# Designing a minibinder for a staphylococcal arylamine N-acetyltransferase family protein

The surface this binder covers is a stretch of β-strands and neighbouring loops on an arylamine N-acetyltransferase family protein from Staphylococcus. It mixes greasy methionines with polar side chains, including several lysines. Every structure and outcome here is a prediction, with no binding measurements behind it.

Target sequence: MDKFVNEQRGGLCYENNLVTNAYLKDRGFDTKLLSGYVKPPNKDWKEMDTHLTTLVTIDGKDYIADTGFGHFPSQPIPLDGTYVYDEDDIYRIIPAEDQDNAYYVQTIKNDGESTEWTDLLFFENVDRELGYFDARYDFTINHPKYAFKKMLMINKKTPEGHNTMSLNNVTVTTKDGKEKIPVTADNYRELLKAYFGLDVRIPKLENQKQEQ

Starting binder, 94 residues: SREERRRRREMRRELKRIARHLYEEGAISRREFRSVMRAIDREVERVEPSDDVYSDVLVDAASDLDWGKIMGALQDFSEENGGEYVFPLIYIPN

A model of the two together, with the target as the first chain:
Amino acid sequence: MDKFVNEQRGGLCYENNLVTNAYLKDRGFDTKLLSGYVKPPNKDWKEMDTHLTTLVTIDGKDYIADTGFGHFPSQPIPLDGTYVYDEDDIYRIIPAEDQDNAYYVQTIKNDGESTEWTDLLFFENVDRELGYFDARYDFTINHPKYAFKKMLMINKKTPEGHNTMSLNNVTVTTKDGKEKIPVTADNYRELLKAYFGLDVRIPKLENQKQEQ
Amino acid sequence: SREERRRRREMRRELKRIARHLYEEGAISRREFRSVMRAIDREVERVEPSDDVYSDVLVDAASDLDWGKIMGALQDFSEENGGEYVFPLIYIPN
Repeated sequence: MDKFVNEQRGGLCYENNLVTNAYLKDRGFDTKLLSGYVKPPNKDWKEMDTHLTTLVTIDGKDYIADTGFGHFPSQPIPLDGTYVYDEDDIYRIIPAEDQDNAYYVQTIKNDGESTEWTDLLFFENVDRELGYFDARYDFTINHPKYAFKKMLMINKKTPEGHNTMSLNNVTVTTKDGKEKIPVTADNYRELLKAYFGLDVRIPKLENQKQEQ
Repeated sequence: SREERRRRREMRRELKRIARHLYEEGAISRREFRSVMRAIDREVERVEPSDDVYSDVLVDAASDLDWGKIMGALQDFSEENGGEYVFPLIYIPN
């Protein structure tokens, strides 16, 4: 379990968890795709049901295995409230009081002093088909409120530094400097694969780049 | 030109708002904040101002920052501003 979750390949938060789900299912695990939203620190954010996560059932017990959320432990978290310890943090899952079949992933510092849990993720235990997420992703990207207008930023850490895709460039950054590779409608998918390990389509890049 | 100077001022202002948000959320130190603010001033002058170069300028200005630390604050900023900025935003921690 922990090995498979930790063998993530990088990608969109959505894509990372989709790859993890497919990998586990291909290995014979009982999995579901669940939806929810990320609650950033110090903010309440409730409107987007766009975070894809994976439920794994092992011997009748349910766990969340999430590889697309950077502040998540390296091992699955059980839905029964059992604590998971990961470095300086403790994680748990509790039911939402005001909504059936819904849960919060929470964290707290493992410092002997902290008393208040922080919500990281809200999710519903509803088995979603992939088309649900495609529609939500398309809605978010293309909705005037949520679609990016000026920014695209994809970042992957590398042994030498990091790779970053912006609207016009992939930038390979090392201690020795930066190398830039122009992004076009014709090459962006190859660049996503080569520098980020992603196989995704970004329709806005196809439309905007054709006009350039 | 007059319009080019106006667009450049707007870009500088918006990118500095992002840097200030990172500092106020604790994602970068005061030293890093000062460095990024200077880098924004420098990098904005290196481009022809338009809406499609904002992410390129930010990448160059923030190239020395720890992207693992700032990604959450960047997503938060994007959502607080109506998704105007970053989506998709991905950090790959390896």

At the outset, the binder's strand pairs with the target's from Met153 to Lys157, while its third helix lies across the target's Met151, Met153 and Ser166. Each step tests one substitution against the parent sequence, the best design so far, which is replaced only when a variant is superior.

Step 1. G82A, in the binder's fourth helix, leaves the score about level. Glycine only grazes the target's Tyr146, and alanine finds no lasting partner. A backbone hydrogen bond appears between binder Val86 and target Lys149, without evident benefit.

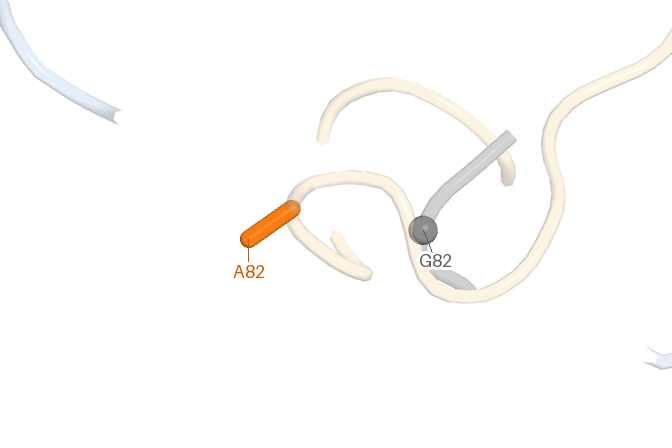
G82A, with no target residue near enough to draw; close-ups show the old side chain in gray, the new in orange and target residues in blue. Throughout, dashed lines are the polar contacts of just the one model drawn; some don't hold up in repeat predictions, and the text doesn't count them.

Step 2. G83S, one position along, brings neither a predicted gain nor a loss. Serine rests against the target's Tyr146, where glycine had no stable contact, but so small a touch appears to count for little.

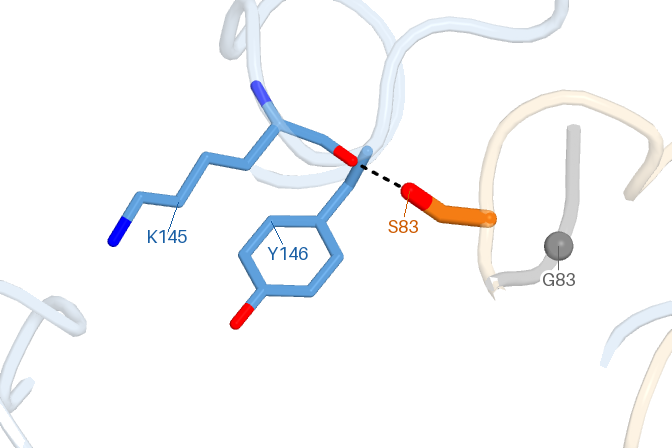
G83S, with the target's Lys145 and Tyr146.

Step 3. Y91A, in the binder's strand, is inferior by the score. Tyrosine only brushes the target's Asn155 and Lys157, and alanine just Asn155. Yet the binder shifts, and its Ile90 leaves target Ile154, so the large side chain may help seat the strand indirectly.

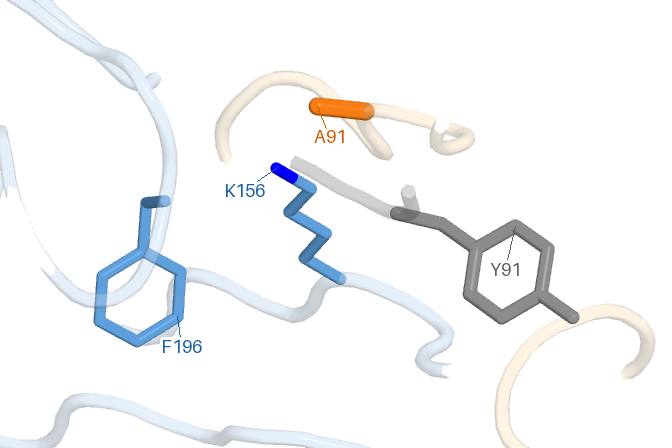
Y91A, with the target's Lys156 and Phe196.

Step 4. V86D, earlier in that strand, is a predicted gain and joins the parent sequence. Valine hardly reaches the target's Met151. In a shifted pose, aspartate lies against the target's Phe148, pairs its backbone with Lys149 and Met151, and forms a salt bridge with Lys204. The extended strand pairing and matched charge plausibly outweigh the nearness of the target's like-charged Glu15.

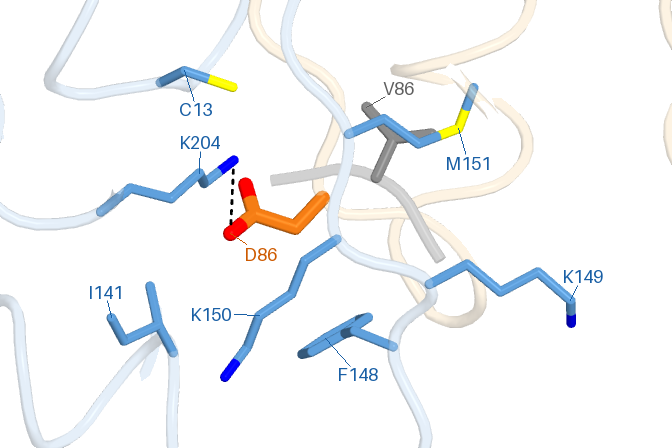
V86D, with target residues including Phe148, Lys149, Met151 and Lys204.

Step 5. With E84V, at the end of the fourth helix, the score hardly moves. Glutamate's backbone hydrogen-bonds to the target's Lys149, which valine only skims. The pose shifts and binder Ile18 meets target Phe148, perhaps compensating.

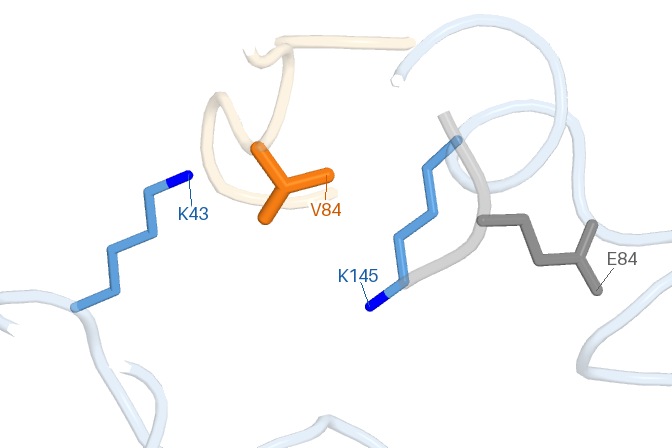
E84V, with the target's Lys43 and Lys145.

Step 6. E79R reverses a charge on the fourth helix and scores much like the parent sequence. Glutamate is at the fringe of the target's Gly10 and Gly70, and arginine holds no steady contact. The binder adopts a different pose, so this says little about local charge preference.

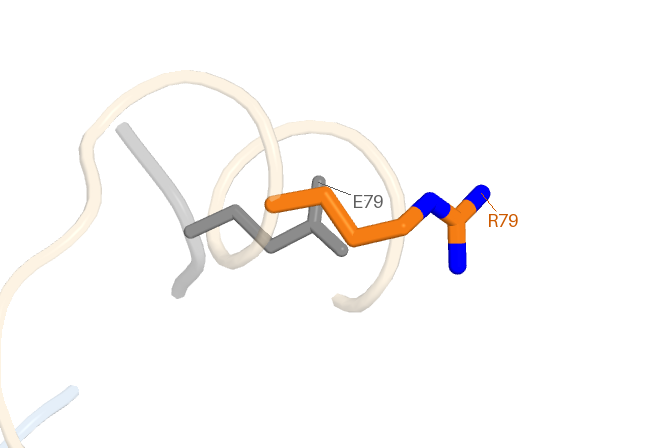
E79R, with no target residue near enough to draw.

Step 7. Y54H, in the third helix, gives a predicted loss. Tyrosine spans the target's Lys149 and Met151, whereas the smaller, more polar histidine keeps only Met151. Binder Glu10 and Glu84 also lose their bonds to Lys149, suggesting that the larger ring helps organise this corner.

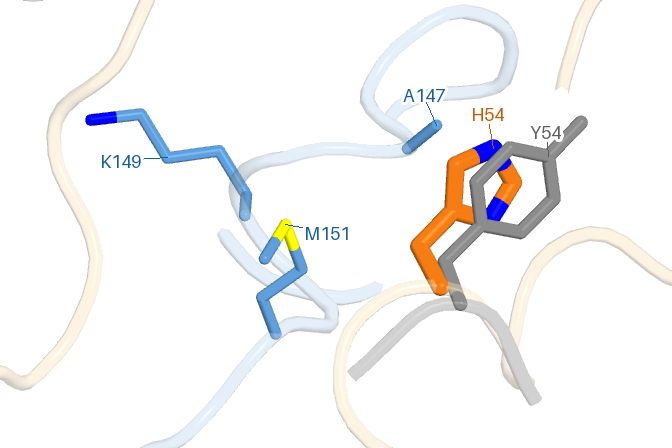
Y54H, with the target's Ala147, Lys149 and Met151.

Step 8. D51P, in the loop before that helix, is neutral by the score. Aspartate lightly touches the target's Lys149 and Lys150, while proline settles on Ala147. Binder Asp52 gains a salt bridge to Lys150 as Glu10 loses its own to Lys149, apparently an even trade.

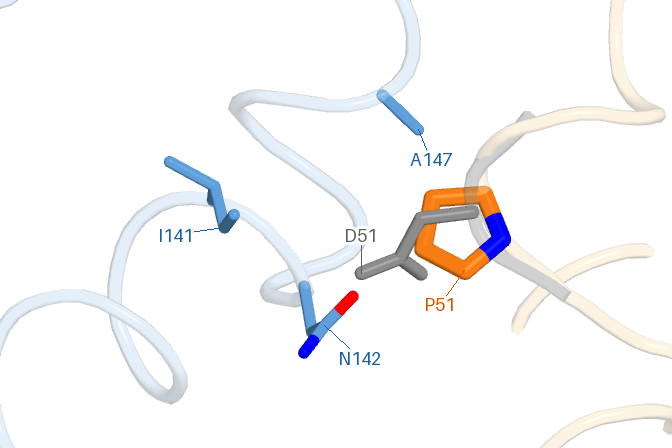
D51P, with the target's Ile141, Asn142 and Ala147.

Step 9. P88M, in the middle of the binder's strand, is superior by the score and is carried forward alongside V86D. Proline sits on the target's Glu15 and Leu152 and pairs with the backbone of Met153. As the pose shifts, methionine trades Glu15 for Gln8 and Ile202 and adds backbone bonding to Met151. It supplies the amide hydrogen that proline lacks, plus a longer hydrophobic side chain, and both probably help.

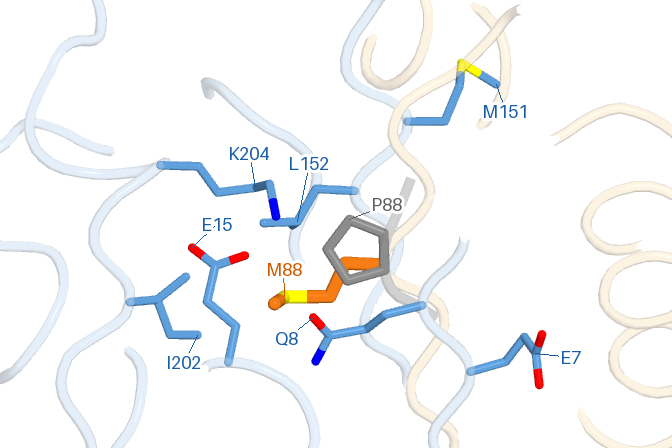
P88M, with target residues including Gln8, Met151, Leu152 and Ile202.

Step 10. Trimming a strand residue with I90V makes no real difference to the score. Valine gives up the target's Asn6 but keeps Val19, Ile154 and the backbone bonds to Met153 and Asn155. Either branched hydrophobic residue seems adequate.

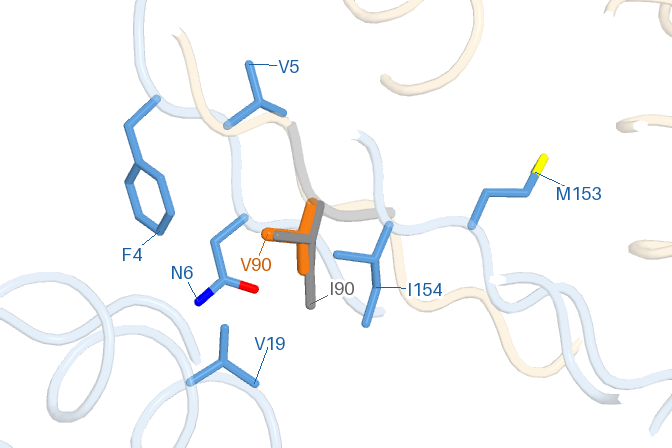
I90V, with target residues including Asn6, Val19, Met153 and Ile154.

Step 11. F87K, also in the strand, is far inferior by the score. Phenylalanine lies on the target's Arg9 and Met151 and bonds to the backbone of Arg9. Lysine makes only glancing contacts, and the binder shifts. A positive charge is probably a poor replacement for a ring that covers methionine, especially near the target's Arg9 and Lys149.

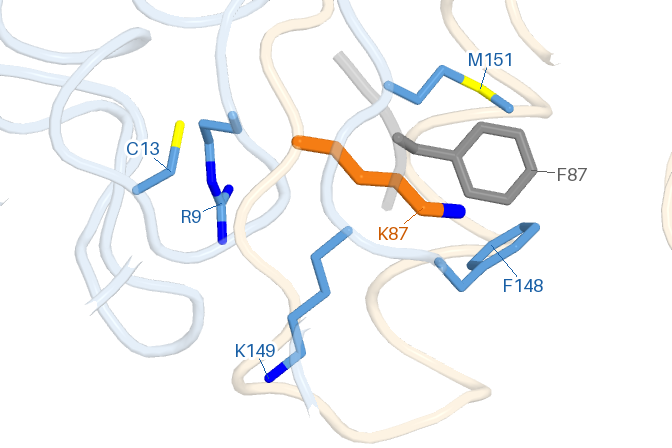
F87K, with target residues including Arg9, Lys149 and Met151.

Step 12. Y91R yields no appreciable predicted change. In the current parent sequence, tyrosine touches the target's Asp2, Val5 and Asn155 and hydrogen-bonds to Asp2 and Val5, while arginine merely brushes Asn155. Those contacts look dispensable. Side-chain length might explain why arginine fares better than alanine did, though the parent sequences differ.

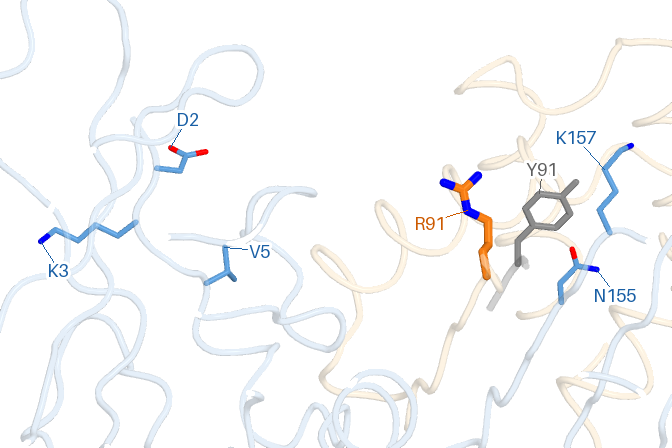
Y91R, with target residues including Asp2, Val5 and Asn155.

Step 13. P93L, in the binder's tail, scores on a par with the parent sequence. Proline contacts the target's Asp2, Lys3, Phe4 and Arg27, and leucine keeps none of them. New bonds from binder Asp51 and Asp52 to target Lys150 may offset this, or the tail may contribute little.

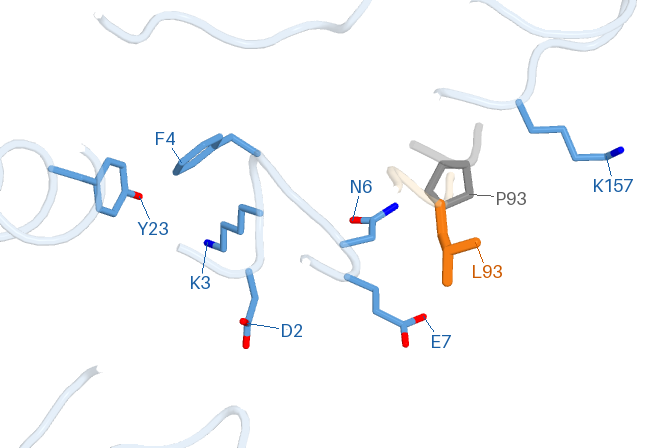
P93L, with target residues including Asp2, Lys3 and Phe4.

Step 14. L58Y, in the third helix, causes a large predicted loss. Leucine sits against the target's Met153, but with tyrosine the binder cannot be placed reliably, so there are no new contacts to read. The bulky, hydroxyl-tipped ring may simply not fit.

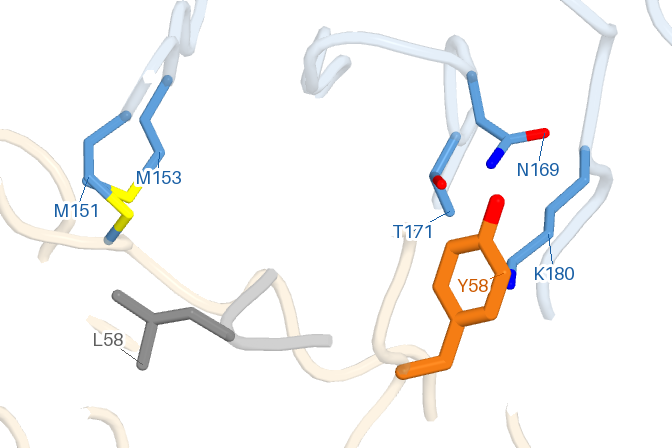
L58Y laid onto the earlier pose, with target residues including Met151, Met153 and Thr171.

Step 15. After S78A, in the fourth helix, the score is essentially unchanged. Serine touches the target's Arg9, while alanine just reaches Glu7. Binder Gln75 gains a hydrogen bond to Glu7 and Glu79 loses a salt bridge to Arg9, suggesting interchangeable contacts along this edge.

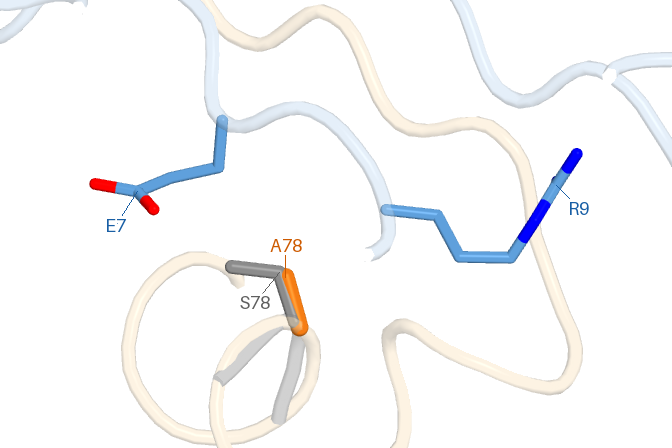
S78A, with the target's Glu7 and Arg9.

Step 16. Y85F, at the start of the strand, is a predicted gain and enters the parent sequence. Both rings lie on the target's Lys149 and Met151, so direct contacts do not explain the difference. Dropping the hydroxyl may suit a partly buried, greasy spot. Elsewhere, binder Asp51 and Asp52 bond to target Lys150, and binder Met71 reaches target Met153.

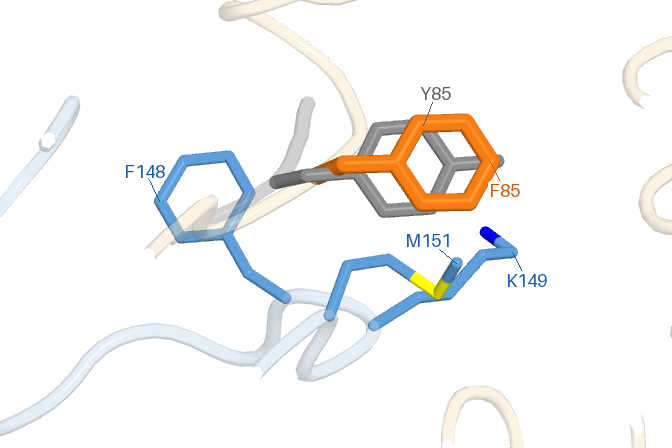
Y85F, with the target's Phe148, Lys149 and Met151.

Step 17. E84S leaves the design far inferior by the score. Serine lacks glutamate's backbone bond to the target's Lys149, and binder Asp51 and Asp52 let go of Lys150. Valine also lost the Lys149 bond at no cost in an earlier parent sequence, so that bond alone cannot be the explanation.

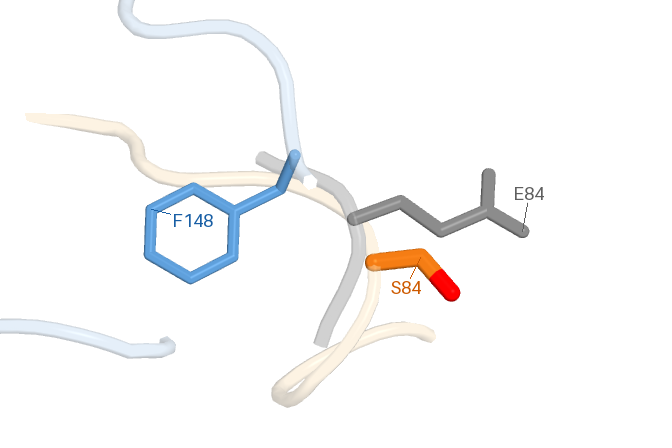
E84S, with the target's Phe148.

Step 18. For E84K, the predicted loss is large. Lysine only grazes the target's Met151, the pose shifts, and the same bonds to Lys149 and Lys150 disappear. Repulsion from those lysines could contribute, but uncharged serine also does badly. More likely, this parent sequence relies on glutamate to hold the local arrangement together.

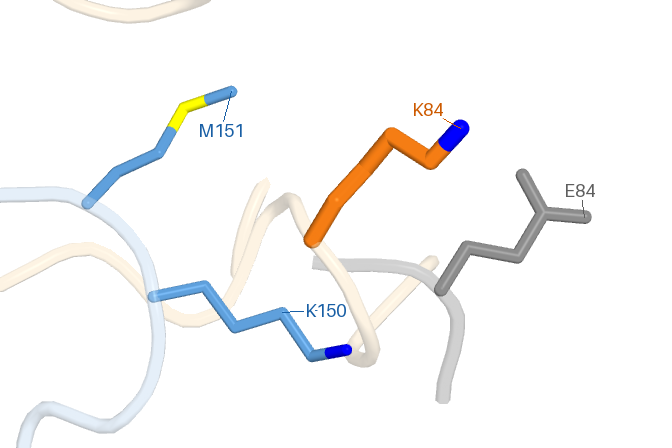
E84K, with the target's Lys150 and Met151.

The best design overall comes from step 16 and carries Y85F/V86D/P88M. It is far superior to the start by the score, and its interface is predicted with confidence.

Final sequence: SREERRRRREMRRELKRIARHLYEEGAISRREFRSVMRAIDREVERVEPSDDVYSDVLVDAASDLDWGKIMGALQDFSEENGGEFDFMLIYIPN

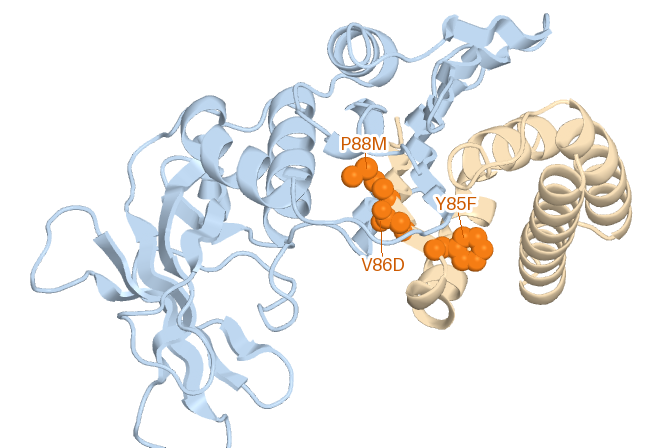
The final complex, with the target in pale blue, the binder in pale orange and the changed side chains as orange spheres.

The predictions favor a binder strand that pairs with the target's backbone from Lys149 to Lys157. Along it, they favor phenylalanine at binder positions 85 and 87 over the target's Met151, and aspartate at 86 facing Lys204. Position 88 suits methionine, which offers a backbone amide hydrogen and reaches the target's Leu152 and Ile202. Isoleucine or valine serves at 90, against target Ile154.

On the helical side, the models favor binder Tyr54 across target Lys149 and Met151, and Leu58 on Met153. Binder Val59 and Trp67 also cover Met153, Asp56 hydrogen-bonds to the target's Ser166, Asn168 and Asn169, and Asp60 pairs with Lys180, although none of these binder positions is tested.

The choices to avoid, by these predictions, are tyrosine at binder position 58, lysine at 87, and serine or lysine in place of Glu84, all large losses. Histidine at 54, alanine at 91, proline at 88 and valine at 86 are also disfavored. Binder positions 51, 78, 79, 82, 83 and 93 tolerate the substitutions tried, but offer no predicted gain.